# Nanobody mutations against Enhancer of rudimentary homolog

The target is Enhancer of rudimentary homolog: MSHTILLVQPTRRPEGRTYADYESVNECVEGVCKIYEEHLKRRNPNSPSITYGISQLFDFIDDLADLSCLVYRADTQTHQPYNKDWIKGKIYVLLRRQAQQAGK

The starting nanobody, numbered sequentially along its chain: EVQLVESGGGVVQPGRSLRLSCAASGFSISDRSMHWVRQAPGKGLEWIGNIFSKGLTFYNPSLKSLVTISRDDSTNTLYLQMNSLRAEDTAIYYCARKSRGRLIFFIGSIDFAYWGKGTLVTVSS

This is the structural model for those sequences.
């Protein structure tokens, strides 16, 4: 498991930059989905559940001024940066797996 | 039980250096993001910086040339080194622990689950 730091900047304003850390890449990727899900809850507070397509999530991600992560590498004892597209790839794998589990 | 106890505060002359300590118990400081925060008299809380579980540090940009955060895992102690102290650095200094997965702003965010009682630093001639 690799310590992972998520970096989020919603707009060009640096005072809006946030971060979170996780014990793994998978937890970080789930955290990105949860950020979007909280965004949807704020926009639709009357709904008891949240549903969305991957294209809606990716549009949300594309509208962020920055989304990146730093993943710890034990062999170099450093955090390596990964960009928005890499994160989207990980999300695709996560959501596809979850759709397969919900189907059966 | 999680406890954080700051020490090392006191009266110091402008231009001098000071190192603060935060003794942690009830958890290992190498397992969490640990933070320093300060509050000057009559002002709000100001985030100073943090150290992540793997040793990477982030700093408030306005302070980054003046401070260094480190830790000693064998004594479970967090440190804040402050250099070139100024009158405006007079404040109560706190250490704090962040919960994982929670987003926090680099600037202005100080919502932490566990706090120490603080140690007073007074910069005065």
């Amino acid at each position: 498991m690799s310590h992972t730091i998520l970096l989020v900047q919603p707009t060009r304003r640096p005072e809006g930059r946030t971060y979170a850390d996780y014990e793994s890449v998978n937890e970080c990727v789930e955290g990105v989905c949860k950020i979007y899900e909280e965004h949807l809850k704020r926009r639709n507070p009357n709904s008891p559940s949240i549903t969305y397509g991957i294209s809606q999530l990716f549009d949300f991600i594309d509208d962020l001024a920055d989304l990146s992560c730093l993943v710890y590498r034990a062999d170099t004892q450093t955090h390596q940066p990964y960009n928005k597209d890499w994160i989207k790839g990980k999300i695709y794998v996560l959501l596809r797996r979850q759709a397969q589990q919900a189907g059966k | 039980e999680v406890q954080l106890v700051e020490s090392g505060g006191g009266v110091v002359q402008p231009g001098r250096s000071l190192r603060l300590s935060c003794a942690a118990s009830g958890f290992s400081i190498s397992d969490r993001s640990m933070h320093w925060v300060r509050q000057a008299p009559g002002k709000g809380l100001e985030w100073i910086g943090n150290i992540f579980s793997k040793g990477l540090t982030f700093y408030n940009p306005s302070l980054k040339s003046l401070v260094t955060i480190s830790r000693d895992d064998s004594t479970n102690t967090l440190y804040l080194q402050m250099n070139s102290l100024r009158a405006e650095d007079t404040a109560i200094y706190y250490c704090a622990r962040k919960s994982r997965g929670r987003l926090i702003f680099f600037i202005g965010s100080i919502d932490f689950a566990y706090w120490g009682k603080g140690t007073l630093v007074t910069v005065s001639s």

All structures and binding effects here are computed predictions, not experimental measurements.

## Variant 1

The binder mutations are S53→Y, G101→W and R102→W. S53 grazes target H3, G101 makes a backbone hydrogen bond with target D21, and R102 brushes target Y19 and A20.

Predicted binding is weaker than for the starting nanobody, which remains the working design. No reliable pose emerges, though the larger rings may crowd the interface.

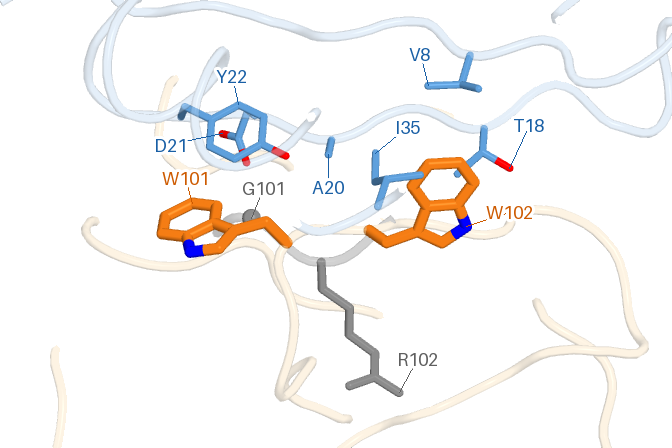
G101→W and R102→W near target A20, D21 and Y22, with old side chains gray, new ones orange and target residues blue. Throughout, dashed lines are the polar contacts of just the one model drawn; some don't hold up in repeat predictions, and the text doesn't count them.

## Variant 2

K54→S shortens a lysine lying against target H3, Y72 and H79. L103→F enlarges a leucine touching target T18, Y19, A20 and I35.

Computed binding goes down. The binder's placement is uncertain, so contacts cannot tell us which mutation is responsible.

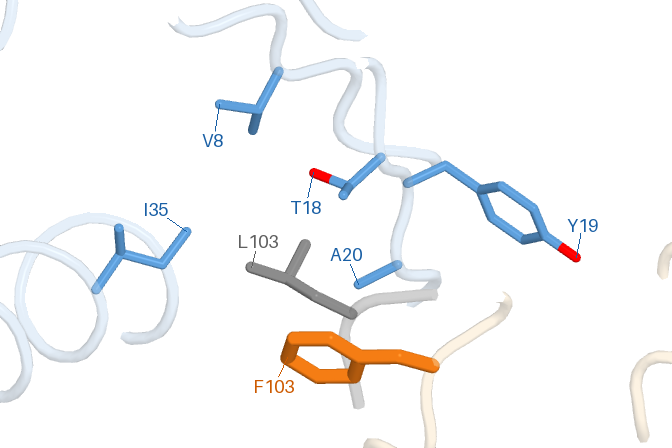
L103→F, overlaid on the earlier pose, near target T18, A20 and I35.

## Variant 3

L56→Y changes a contact with target H79, while G101→M adds a side chain where the backbone pairs with target D21.

The pair is predicted to impair binding and yields no dependable structure. Position 101 may need glycine's small size or backbone freedom, but the tyrosine could also be responsible.

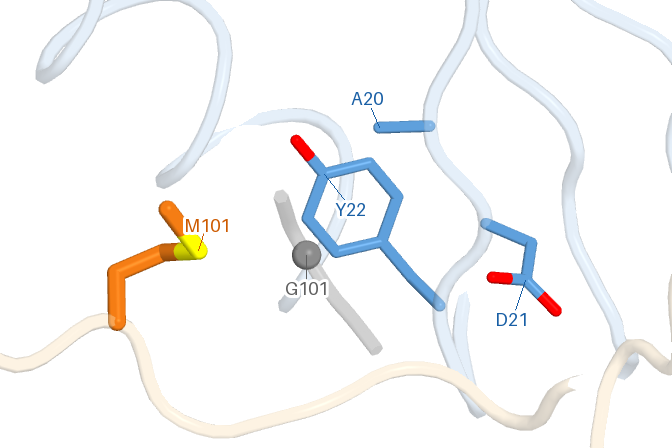
G101→M, overlaid on the earlier pose, near target A20, D21 and Y22.

## Variant 4

This variant combines F52→N, I104→L and F105→H. F52 contacts target H3, I5, Y19 and D21; I104 touches target Y19 and pairs with its backbone; F105 rests against target G16 and T18.

The combination is computed to be unfavorable, with the new contacts unresolved. Replacing two phenylalanines with more polar residues plausibly sacrifices hydrophobic packing.

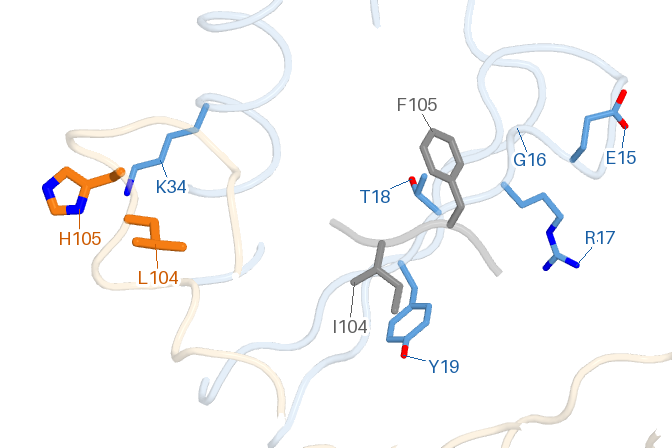
I104→L and F105→H, overlaid on the earlier pose, near target G16, T18 and Y19.

## Variant 5

K54→N alters the contact with target H3, Y72 and H79, and G101→W replaces the glycine paired with target D21.

Predicted binding is weaker, and no clear pose is found. Every variant enlarging G101 has lost ground, suggesting limited room, although each carries other mutations.

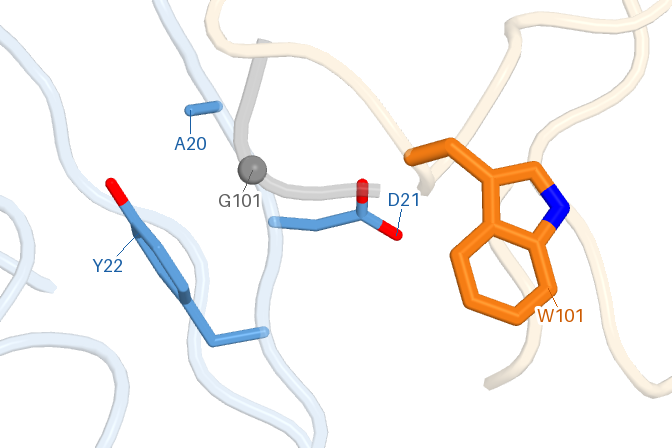
G101→W, overlaid on the earlier pose, near target A20, D21 and Y22.

## Variant 6

K54→L and K98→M remove two positive charges. K54 meets target H3, Y72 and H79, while K98 touches target Y19 and forms a salt bridge with target D21.

Computed binding goes down. The geometry is uncertain, but methionine cannot form a salt bridge, which may account for part of the loss.

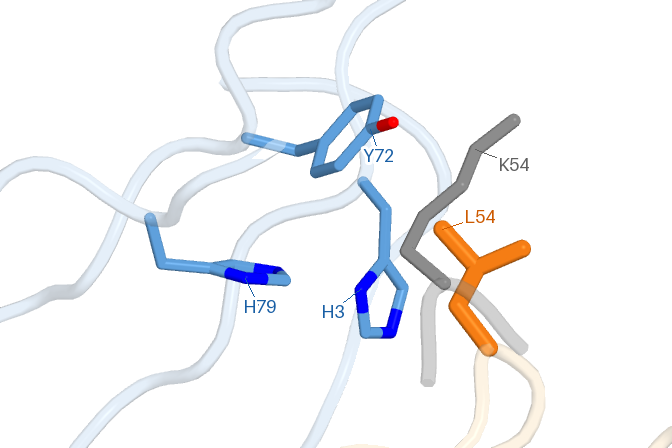
K54→L near target H3, Y72 and H79.

## Variant 7

The mutations are K54→G, beside target H3, Y72 and H79; F105→W, against target G16 and T18; and I107→G, just reaching target E15.

Together they are predicted to impair binding, leaving the working design unchanged. No trustworthy pose results; the glycines may remove packing and loosen their loops.

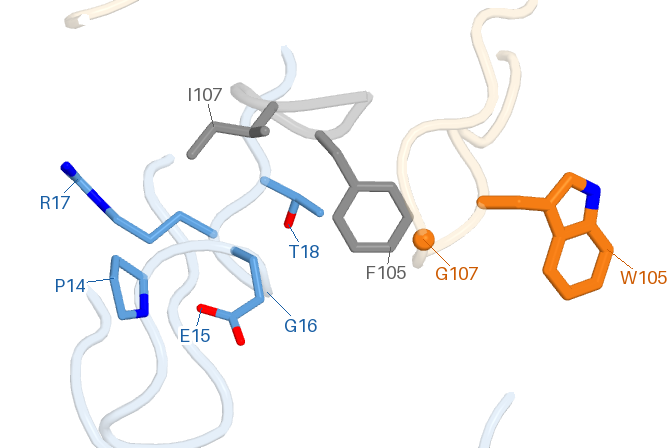
F105→W and I107→G, overlaid on the earlier pose, near target E15, G16 and T18.

## Variant 8

I104→F and F106→P both lie in the CDR3 loop. I104 touches target Y19 and pairs with its backbone. F106 touches target R17 and Y19, pairing with the backbone of R17.

Predicted binding is much stronger, and this becomes the working design. F104 keeps the isoleucine's interactions and adds a backbone hydrogen bond to target T18. P106 still touches target Y19 but loses the bond to target R17. Binder I107 gains contact with target P14, while binder L103 loses target T18, Y19 and A20. Proline restricts the backbone and may hold the loop in a favorable shape, though neither mutation is tested alone.

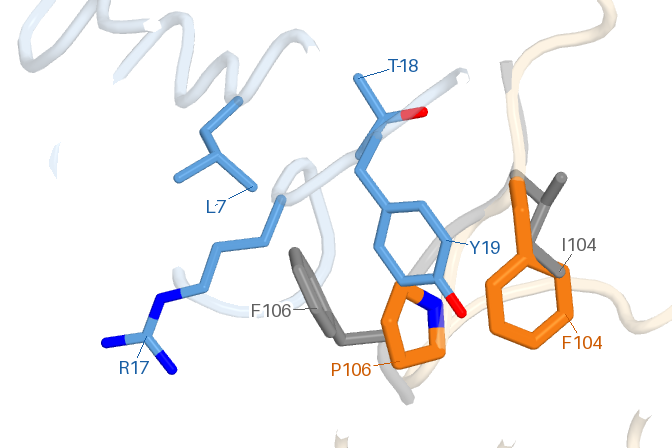
I104→F and F106→P near target R17, T18 and Y19.

## Variant 9

K98→T, R102→G and P106→L respectively replace the salt-bridge partner of target D21, a residue skimming target Y19 and A20, and the proline against target Y19.

Computed binding goes down sharply, with no credible pose. Losing the charge pair while making the loop more flexible is a possible cause.

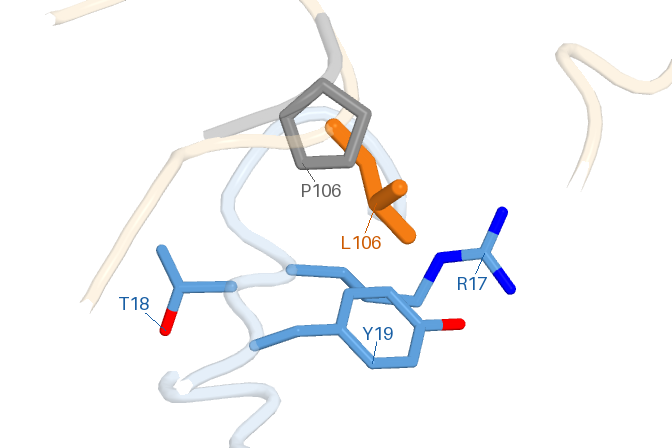
P106→L near target R17, T18 and Y19.

## Variant 10

K54→S and F105→S shorten two side chains: the lysine against target H3, Y72 and H79, and the phenylalanine covering target G16 and T18.

Predicted binding is much weaker. S54 hydrogen-bonds to target H3 and H79 but retains packing only with H3, and S105 merely grazes target R17 and T18. Binder F58 loses target I5, and binder F104 loses its bond to target T18. The new polar bonds apparently cannot repay these losses.

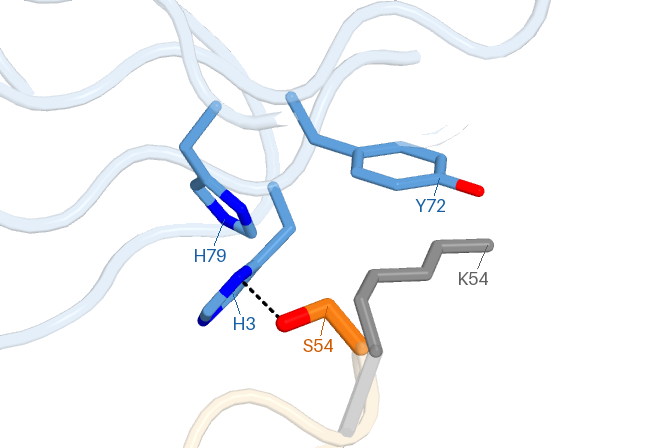
K54→S near target H3, Y72 and H79.

## Variant 11

K54→R preserves the charge beside target H3, Y72 and H79. P106→F restores the original residue where proline meets target Y19.

This is computed to be strongly unfavorable. R54 keeps the lysine's partners, while F106 touches target R17, T18 and Y19 and regains its backbone bond to R17. However, hydrogen bonds from binder N50 to target Y19 and binder F104 to target T18 disappear. Proline may therefore help by positioning its neighbors, although a cost from arginine cannot be excluded.

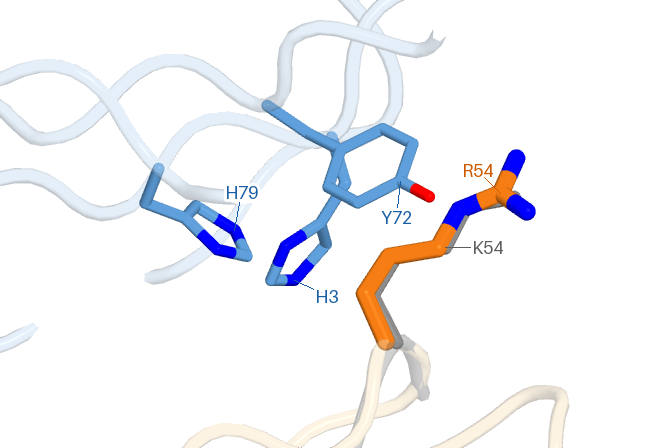
K54→R near target H3, Y72 and H79.

## Variant 12

H35→W and F104→Y enlarge two residues touching target Y19. The backbone of F104 also bonds to target T18 and Y19.

Computed binding goes down steeply, and the binder cannot be placed reliably. The space around target Y19 may be too tight for the larger ring or added hydroxyl.

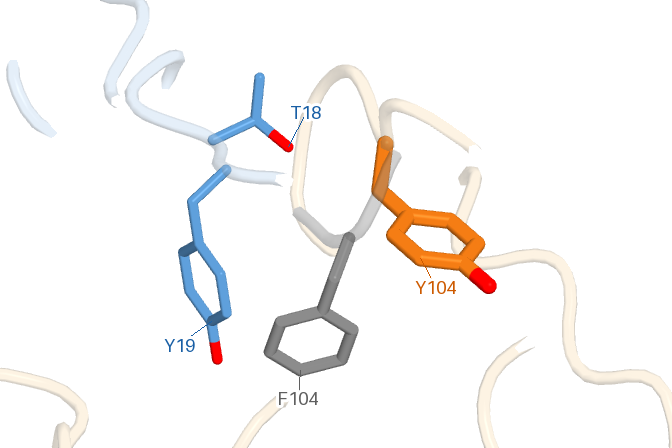
F104→Y near target T18 and Y19.

## Variant 13

L56→H makes the contact with target H79 more polar. R100→A removes a side chain that lies against target E23 and forms a salt bridge with it.

These mutations are predicted to impair binding severely. Without a dependable structure, the lost salt bridge is only a plausible explanation.

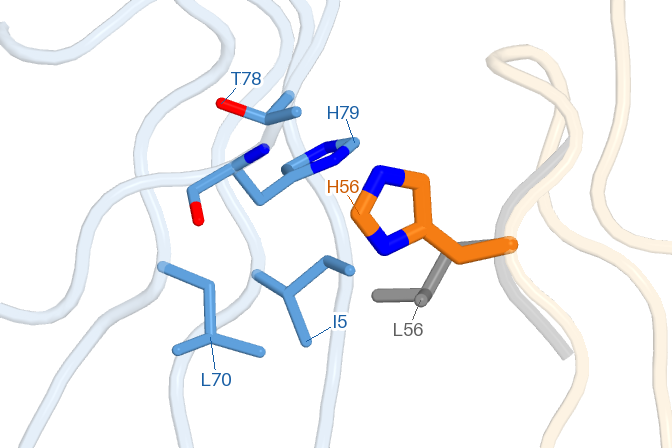
L56→H, overlaid on the earlier pose, near target L70, T78 and H79.

## Variant 14

This variant combines R32→Y, R102→A and L103→F. R32 has no consistent target contact, R102 lightly touches target Y19 and A20, and L103 contacts target I35.

Computed binding goes up, and all three mutations enter the working design. F103 reaches target L6, T18, Y19, A20 and I35, while Y32 and A102 add no contacts. Binder N50 loses its hydrogen bond to target Y19, binder F52 its packing there, and binder F58 its contact with target L7.

The larger ring at 103 probably fills a largely hydrophobic patch better, but removing two arginines may also matter. The loss with L103→F in variant 2 could reflect K54→S or the earlier loop sequence.

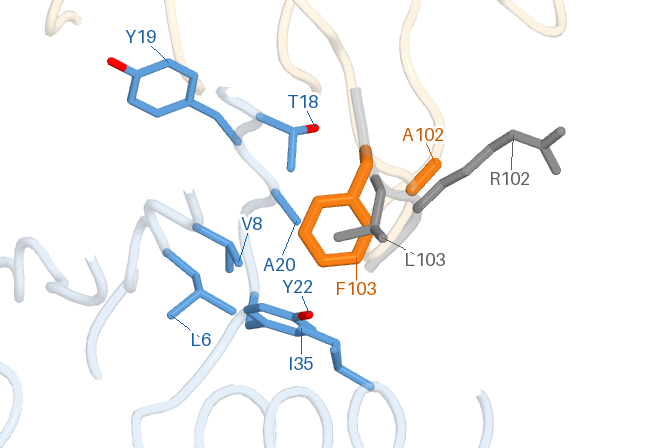
L103→F and R102→A near target L6, T18, Y19, A20 and I35.

## Variant 15

The mutations are F52→L, against target H3, I5 and D21; K54→G, against target H3, Y72 and H79; and F104→W, where the backbone bonds to target T18 and Y19.

Predicted binding is far weaker, with no settled pose. The smaller residues may leave gaps, while tryptophan may crowd target Y19.

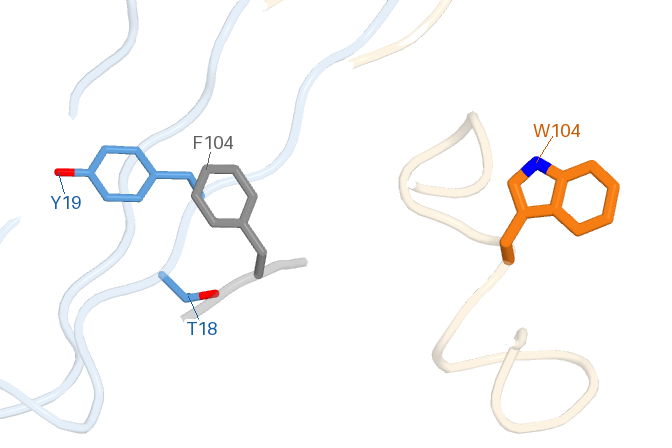
F104→W, overlaid on the earlier pose, near target T18 and Y19.

## Variant 16

F58→L, F103→L and I107→G shrink three hydrophobic residues. F58 touches target I5, Y19 and L70; F103 covers the patch including target L6 and I35; I107 meets target P14 and E15.

Computed binding goes down greatly, so the working design stands. L58 retains only target Y19, L103 only target I35, and G107 scarcely reaches target E15. Binder F104 also loses its bond to target T18. Reduced packing across these sites is the likely cause.

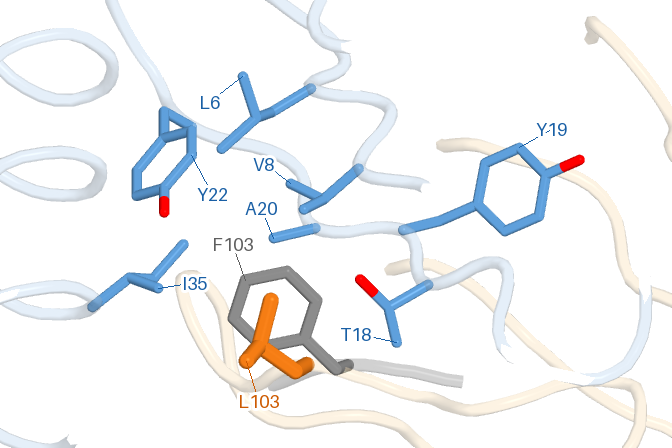
F103→L near target L6, T18, Y19, A20 and I35.

## What the target favors

The best design overall is variant 14, carrying R32→Y, R102→A, L103→F, I104→F and F106→P. Its interface is modelled with confidence, and its predicted binding is much stronger than at the start.

Its sequence is: EVQLVESGGGVVQPGRSLRLSCAASGFSISDYSMHWVRQAPGKGLEWIGNIFSKGLTFYNPSLKSLVTISRDDSTNTLYLQMNSLRAEDTAIYYCARKSRGAFFFPIGSIDFAYWGKGTLVTVSS

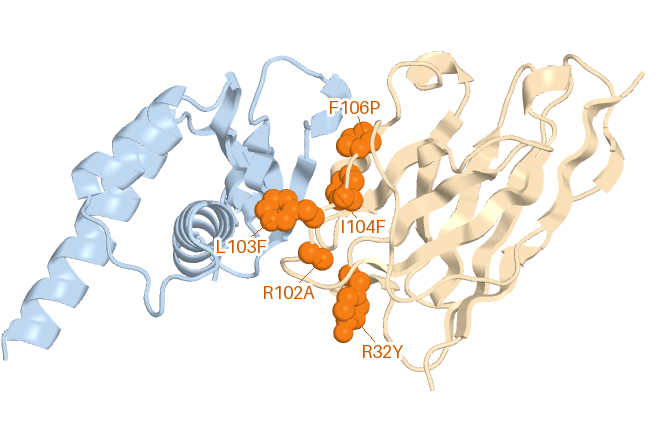
The final complex, with the target pale blue, the binder pale orange and side chains that differ from the start as orange spheres.

The predictions favor a CDR3 that pairs with the target strand around Y19 and D21 through the backbones of binder F104 and G101. Hydrophobic binder residues surround this pairing: F103 toward target L6 and I35, F104 and P106 against target Y19, F105 over target G16 and T18, and I107 beside target P14. Positive side chains at binder 98 and 100 complement target D21 and E23.

In CDR2, the predictions favor aromatic F52 and F58 around target I5, the long K54 against target H3, Y72 and H79, and hydrophobic L56 beside target H79.

They disfavor shrinking these side chains, removing the salt bridges, replacing binder P106, or adding bulk at binder H35, G101 or F104. Because every variant combines mutations, each single-position preference remains an inference.